A binder for this site on the CRISPR-associated endoribonuclease Cas2, from the Patescibacteria group, faced a mixed chemical problem. The site combined helices, strands and loops, and its aliphatic and aromatic side chains lay among lysines and other polar groups. Covering such a surface means displacing water, which is favorable over nonpolar groups but costly wherever a polar group is left without a partner.

Target sequence: MNYLIRTKSQLHVGPFGKKILLLLGSGLTLSLTSRPDIYFKIIKETAKEWKKINQRNLKEAIKRLYQSKLLDYKNNKDGTVKLILNDNGKKRVLEYNLDQLKIKKPLKWDNLWRLVIFDIPESKKRGRNALALKLKELGFYPLQKSVFIYPYECRDEINFIVEIFDLAPYVRFLRVKNIDIELDLKRYFGLI

Starting binder, an 88-residue miniprotein: DEEFEELFDEVEEALEELKESDNEDKEKLFAELFLLAIEAKAAAQQDDGDSVYIAMDPDGEITIFNDKEIFIKSFKDRLDEVVKKIKQ

Folding the sequences together gives this model.
């Protein structure tokens, strides 16, 4: 339900501001993907969205994002303007992208199970709870408190989540051939 | 129109070169090329007069240009640097 980066009612971003923030943060989002074969499709869709934005509206959205403490800005001597997504802005971009994360289901299952196991310290319990909640939302089955299983390939999606919450040292991703409750899992995931 | 479309074609060429390479920084370099492609495509769609050109990097730094020639120089310099890295 709530992700750990949503906390401040004073940081109000409307639908247009969200669109601009996501477009300005495209590099951050893209740096977390390992699927280069779809880059041209993403390029075309992103450029299409930029075409819909006139310059006055862009300048106004940037001003609003600055007032909302999501970016910092500096005028350079050469007449250019530098904008930097600050920590709040980066977190907001990642939160928006995390909400849209989906795992692609293949036509044919490869007969391997994907386990996500973790041992996250109490000092990071908000990240631990967010990880567990997101895994359930993606359709993982909770084998145990810190052990989740899924039939389809998802390493890139798990890496994305783990990097967003800064949990990489505490999380392991495994591919396994057999598990003792395999029949129950196949029934649960509709593989039989 | 024509100038930015040519720059976009150069980025596409670099993307294909990177796709075939075994570079260890492949994912980061894809992100840099992807942003350059967006910049070129967006610039090609600008109307005369109140033109604003935007450069973006993966670290979240954004530069706004009001001058076409300054933007093109920056674009070419950044593309050349990525191509150099691809070949390393």
């Amino acid at each position: 339900m709530n992700y750990l980066i949503r906390t401040k009612s004073q940081l109000h971003v409307g639908p247009f501001g969200k669109k601009i923030l996501l477009l300005l943060g495209s590099g951050l989002t893209l740096s977390l993907t390992s699927r280069p074969d779809i880059y041209f499709k993403i390029i075309k869709e992103t450029a299409k969205e930029w075409k819909k934005i006139n310059q006055r509206n862009l300048k106004e959205a940037i001003k609003r994002l600055y007032q909302s403490k999501l970016l910092d800005y500096k005028n350079n001597k050469d007449g250019t303007v530098k904008l930097i997504l600050n920590d709040n802005g980066k977190k907001r971009v990642l939160e928006y992208n995390l909400d849209q994360l989906k795992i692609k289901k293949p036509l044919k299952w490869d007969n391997l199970w994907r386990l996500v196991i973790f041992d996250i310290p109490e000092s990071k319990k908000r990240g631990r709870n967010a990880l567990a909640l997101k895994l359930k939302e993606l359709g993982f089955y909770p084998l145990q408190k810190s052990v989740f299983i899924y039939p389809y390939e998802c390493r890139d999606e798990i890496n994305f989540i783990v990097e967003i919450f800064d949990l990489a040292p505490y999380v392991r991703f495994l591919r396994v051939k057999n598990i003792d409750i395999e029949l129950d899992l196949k029934r649960y995931f509709g593989l039989i | 129109d024509e100038e930015f479309e040519e720059l976009f074609d150069e980025v596409e060429e670099a993307l294909e070169e990177l796709k075939e390479s075994d570079n260890e920084d492949k994912e980061k370099l894809f992100a840099e090329l992807f942003l350059l492609a967006i910049e070129a495509k967006a610039a090609a769609q600008q109307d005369d007069g109140d033109s604003v050109y935007i450069a973006m990097d993966p670290d979240g730094e954004i530069t706004i240009f009001n001058d076409k020639e300054i933007f093109i120089k920056s674009f070419k310099d950044r593309l050349d640097e990525v191509v150099k890295k691809i070949k390393q």

All structures and binding effects described here were computed from predicted complexes, and none was measured. Each round edited the current lead, meaning the best binder up to that point.

## Round 1: Position 52

The modeled complex suggested that Val52→Phe tightened binding relative to the starting design. The starting binder could not be placed reliably on the target, whereas the variant docked with this loop residue against the target's helical Gln55 and Leu58. The large ring probably supplied nonpolar contact beyond the reach of valine. The variant became the current lead.

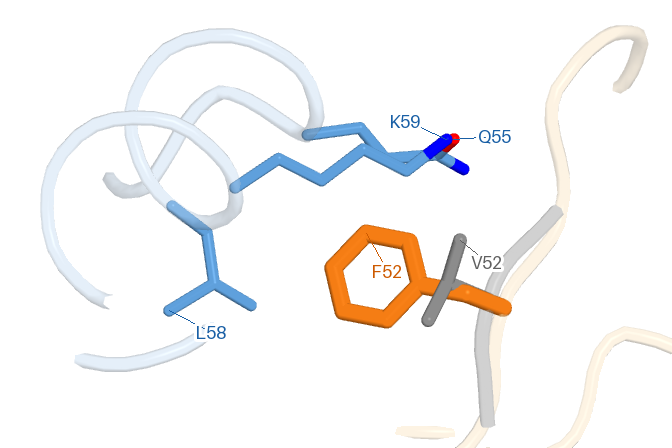
Val52→Phe near target Gln55, Leu58 and Lys59, with the old side chain gray, the new one orange and target residues blue. Dashes in these pictures mark polar contacts in a single prediction; some don't hold up in repeat predictions, and the text doesn't count them.

## Round 2: Positions 30, 35 and 63

Phe30→Met + Leu35→Tyr + Thr63→Gln on the binder sent predicted binding far below that of the current lead. In the binder's second helix, Phe30 had rested on target Pro36, and Leu35 on target Ser26, Gly27 and Leu30. In its second strand, Thr63 had touched target Lys82. The variant had no dependable docking arrangement and was discarded, with no single edit identifiable as the cause.

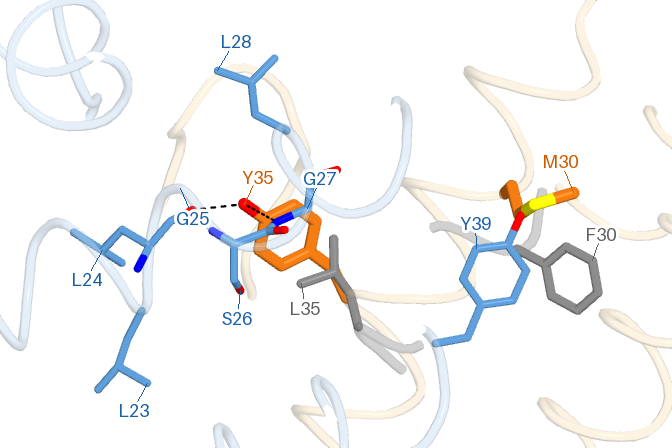
Leu35→Tyr and Phe30→Met, with target residues Leu23 through Leu28 and Tyr39.

## Round 3: Position 35

Due to Leu35→Val, the predicted interaction was severely undermined. Leucine had covered Ser26, Gly27 and Leu30 on a target helix, and with valine the binder's placement became uncertain. Because glycine has no side chain, a partner must reach in to pack against it. Valine, shorter and less suited to a helix, probably could not, and Leu35 was retained.

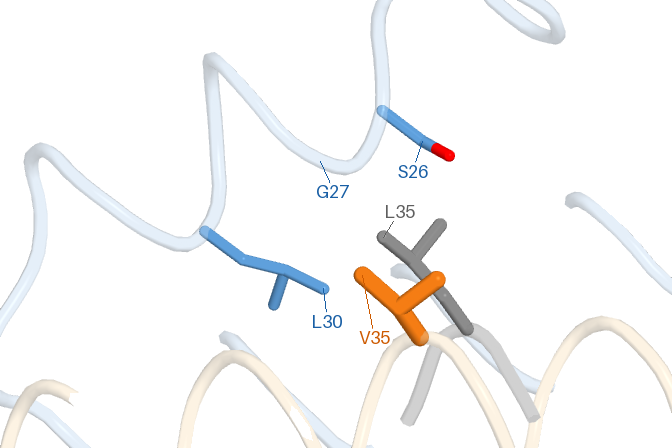
Leu35→Val beside target Ser26, Gly27 and Leu30.

## Round 4: Position 62

The model indicated that Ile62→Ala greatly tightened binding compared with the current lead. Isoleucine, in the binder's second strand, had touched target Leu24 and Leu83. Alanine gave up Leu24 but kept both the packing and the backbone hydrogen bond with Leu83.

Elsewhere, binder Phe52 gained target Trp50, and binder Glu61 gained target Lys82 and Ile84, while binder Glu12 and Leu15 lost target Phe40 and Tyr39, respectively. The smaller side chain may have let the binder settle more comfortably along the target strand. The edit was carried forward.

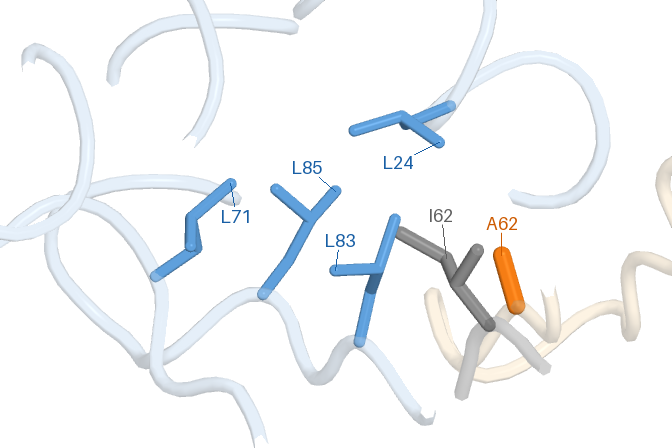
Ile62→Ala among target Leu24, Leu71, Leu83 and Leu85.

## Round 5: Position 35

Leu35→Glu on the binder brought predicted binding sharply down from the current lead. Glutamate formed a hydrogen bond to the backbone of target Gly27, but the packing against target Ser26, Gly27 and Leu30 disappeared. That bond probably could not repay the lost nonpolar contact and the cost of stripping water from a carboxylate. Leucine stayed.

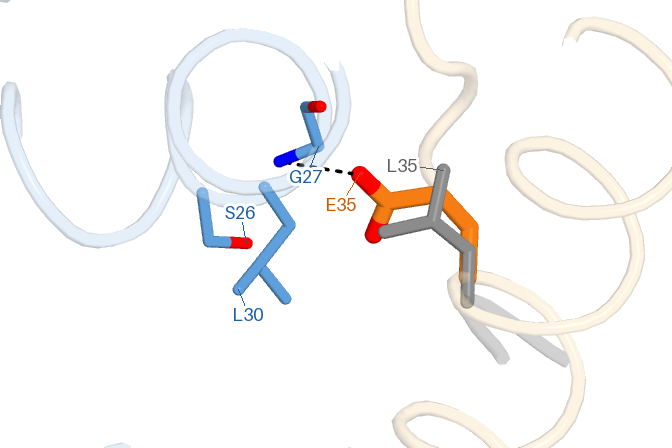
Leu35→Glu beside target Ser26, Gly27 and Leu30.

## Round 6: Position 60

With Gly60→Asn, the computed interaction was greatly weakened. Both residues, in the binder's second strand, made a backbone hydrogen bond with target Leu85. Asparagine also bonded to the backbone of target Leu28 and lay against target Leu85 and Lys90.

Contacts shifted farther away as well. Although some formed, binder Leu35, Ala37 and Ala42 lost target Gly27, Ile43 and Ala47, respectively. Making room for a side chain here probably displaced the second helix, outweighing the local gains. Gly60 was kept.

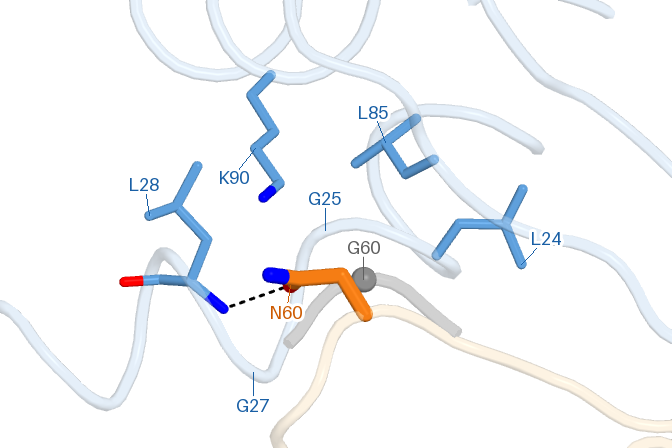
Gly60→Asn with target Leu24, Gly27, Leu28, Leu85 and Lys90.

## Round 7: Position 54

The modeled complex suggested that Ile54→Leu loosened binding versus the current lead. Either isomer touched target Trp50 from the binder's first strand, but binder Ala42 lost its contact with target Ala47. Branching at the β-carbon, which isoleucine has and leucine lacks, favors strands and may have supported the local geometry. The edit was dropped.

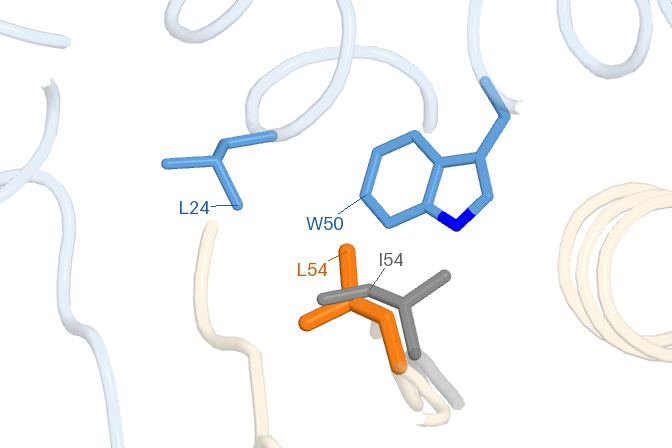
Ile54→Leu near target Leu24 and Trp50.

## Round 8: Position 45

Gln45→Arg on the binder left predicted binding about level with the current lead. Glutamine, in the second helix, had leaned on target Lys51, whereas arginine found no lasting partner. New contacts from binder Lys41 to target Lys51, and from binder Asp50 to target Asn54 and Gln55, may have compensated. The lead was unchanged.

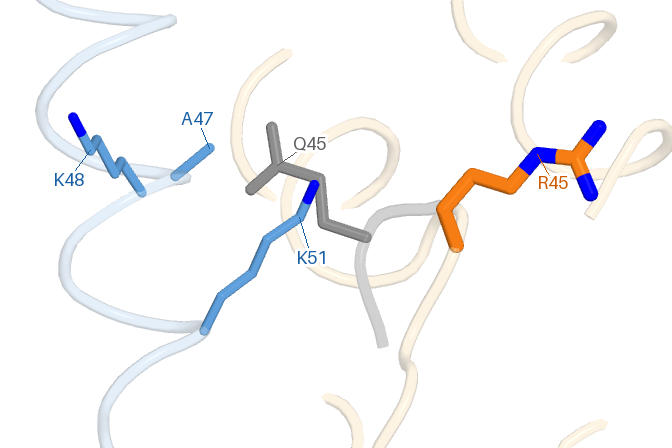
Gln45→Arg near target Ala47, Lys48 and Lys51.

## Round 9: Positions 27, 34 and 66

Due to Glu27→Lys + Phe34→Ile + Asn66→His, the predicted interaction was reinforced. In the binder's second helix, Glu27 had lacked a consistent partner, but lysine hydrogen-bonded to the backbone of target Ser31 and lay along target Leu32 and Thr33. Ile34 preserved phenylalanine's contacts with target Tyr39 and Ile43 and added target Leu30. In a binder loop, His66 replaced a hydrogen bond to target Gln55 with packing. Binder Lys41 also gained target Ile43.

Broader coverage by the helix was a plausible cause, although no edit was tested alone. All three entered the current lead.

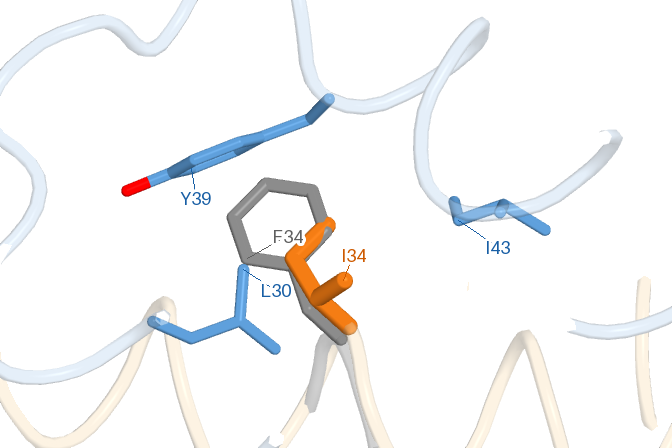
Phe34→Ile among target Leu30, Tyr39 and Ile43.

## Round 10: Position 30

According to the model, Phe30→Trp made little difference to the current lead's binding. Tryptophan kept the contact with target Tyr39 and extended to target Pro36, but the added contact brought no evident benefit. Phe30 remained.

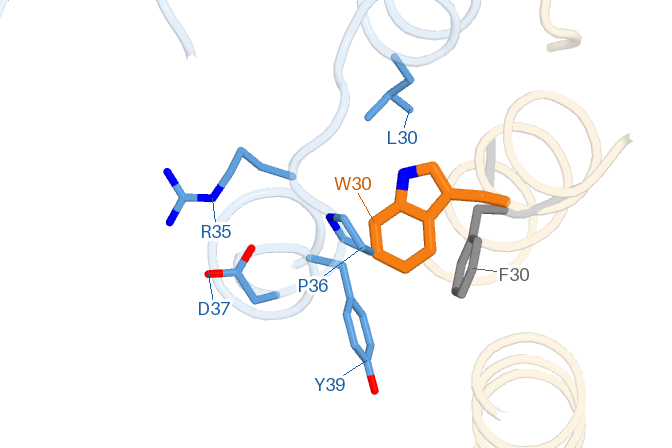
Phe30→Trp near target Leu30, Pro36 and Tyr39.

## Round 11: Position 50

Asp50→Ala on the binder held predicted binding roughly flat against the current lead. The loop aspartate had only grazed target Gln55, and alanine made no persistent contact, so the carboxylate apparently contributed little. The edit was not adopted.

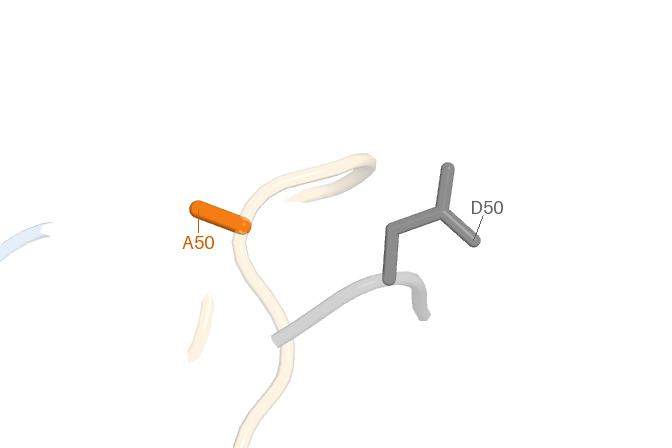
Asp50→Ala, with the old binder overlaid on the new pose and no target residue near enough to draw.

## Round 12: Positions 52, 54 and 62

With Phe52→Ala + Ile54→Leu + Ala62→Ile, the modeled interaction was badly undermined. Binder Phe52 had spanned target Trp50, Ile53, Gln55 and Leu58, whereas alanine merely brushed Gln55. Binder residue 54 moved from target Trp50 to Leu58, and Ile62 regained target Leu24. The second helix lost contacts with target Tyr39, Ile43 and Thr46, although binder Glu12 gained a salt bridge to target Lys44.

Earlier rounds made each edit suspect, but their shares of the loss could not be separated. The current lead stood.

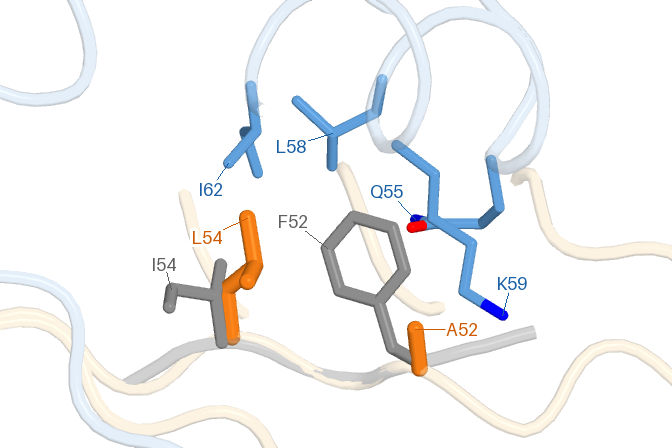
Phe52→Ala and Ile54→Leu near target Gln55, Leu58, Lys59 and Ile62, with the old binder overlaid on the new pose.

## Round 13: Position 50

The modeled complex suggested that Asp50→Gly did not appreciably change binding versus the current lead. Like alanine, glycine gave up a marginal contact with target Gln55, again implying a dispensable side chain. The lead kept Asp50.

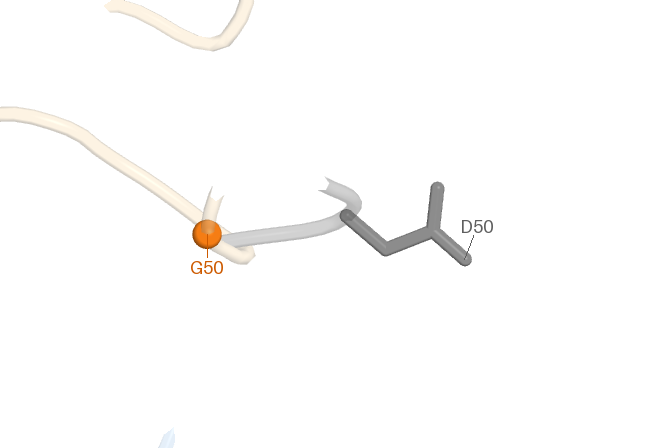
Asp50→Gly, with the old binder superposed on the new pose and no target residue within drawing range.

## Round 14: Position 63

Thr63→Glu on the binder left expected binding close to that of the current lead. Threonine had rested on target Thr80, while glutamate skimmed target Asn76 and Thr80 through Leu83. No salt bridge to target Lys82 appeared, a reminder that nearby opposite charges need not pair. The edit was set aside.

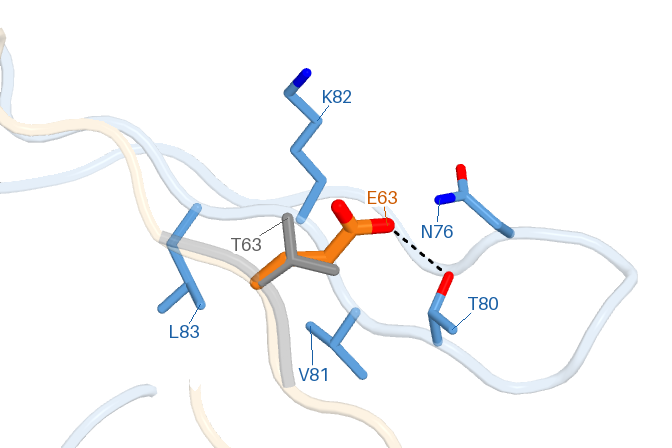
Thr63→Glu beside target Asn76, Thr80, Val81, Lys82 and Leu83.

## Round 15: Positions 30, 38 and 54

After Phe30→Trp + Ile38→Thr + Ile54→Val, the predicted interaction was essentially undisturbed. Trp30 again added target Pro36. In the binder's second helix, Thr38 kept target Thr46 but lost target Ile43, and binder Ile64 parted from target Leu58. Val54 still touched target Trp50.

Threonine and valine share isoleucine's β-branching, which might explain the tolerance, although opposing effects could also have canceled. None of the edits was retained.

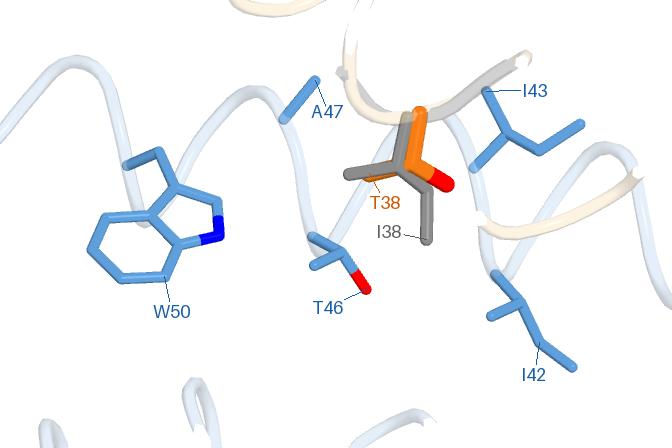
Ile38→Thr near target Ile43, Thr46, Ala47 and Trp50.

## Round 16: Position 58

The model indicated that Pro58→Gly scarcely altered binding relative to the current lead. The loop proline had lightly touched target Gly27, Leu28 and Ser31, and glycine still grazed the first two. The rigid ring seemed unimportant to the interface, and the lead stayed as it was.

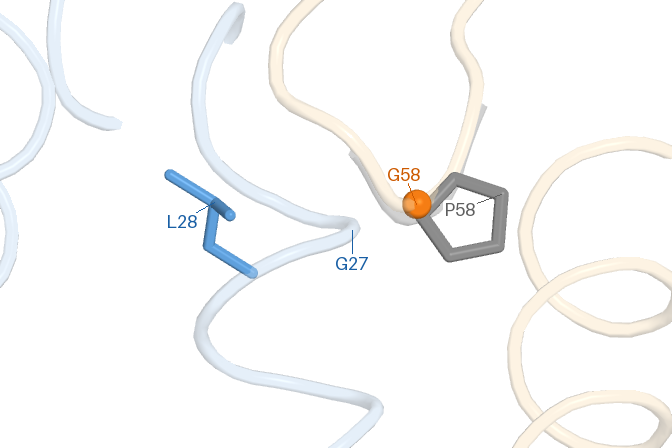
Pro58→Gly near target Gly27 and Leu28.

## The resulting design

The best design was the lead from round 9, carrying Glu27→Lys + Phe34→Ile + Val52→Phe + Ile62→Ala + Asn66→His. Its predicted binding far exceeded that of the start, and its interface was modeled with confidence.

Final sequence: DEEFEELFDEVEEALEELKESDNEDKKKLFAELILLAIEAKAAAQQDDGDSFYIAMDPDGEATIFHDKEIFIKSFKDRLDEVVKKIKQ

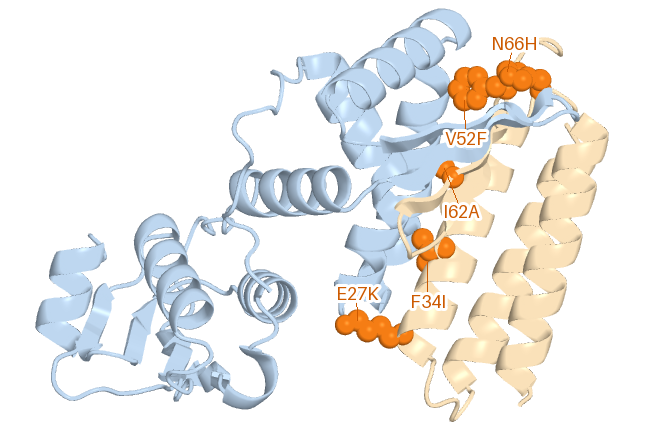
The final complex, with the target pale blue, the binder pale orange and side chains that differ from the start as orange spheres.

The predictions favored a binder that engaged three surfaces. Its second helix presented nonpolar side chains, with Leu35 over target Ser26, Gly27 and Leu30, and Ile34 and Ile38 against target Ile43. Lys27, introduced together with Ile34 and His66, extended this face with a hydrogen bond. At the patch around target Trp50 and Leu58, the models favored a large aromatic residue at binder position 52 and, more tentatively, a β-branched one at 54. Along the target strand, binder Gly60, Ala62 and Ile64 made backbone hydrogen bonds with target Leu85, Leu83 and Val81, respectively, and small residues were preferred at 60 and 62.

The changes to avoid, on these predictions, were shortening or charging binder residue 35, removing the ring at 52, placing leucine at 54 and adding bulk at 60 or 62. Binder positions 45, 50, 58 and 63 tolerated the single edits tried, as position 30 tolerated tryptophan, but none of these offered a predicted gain.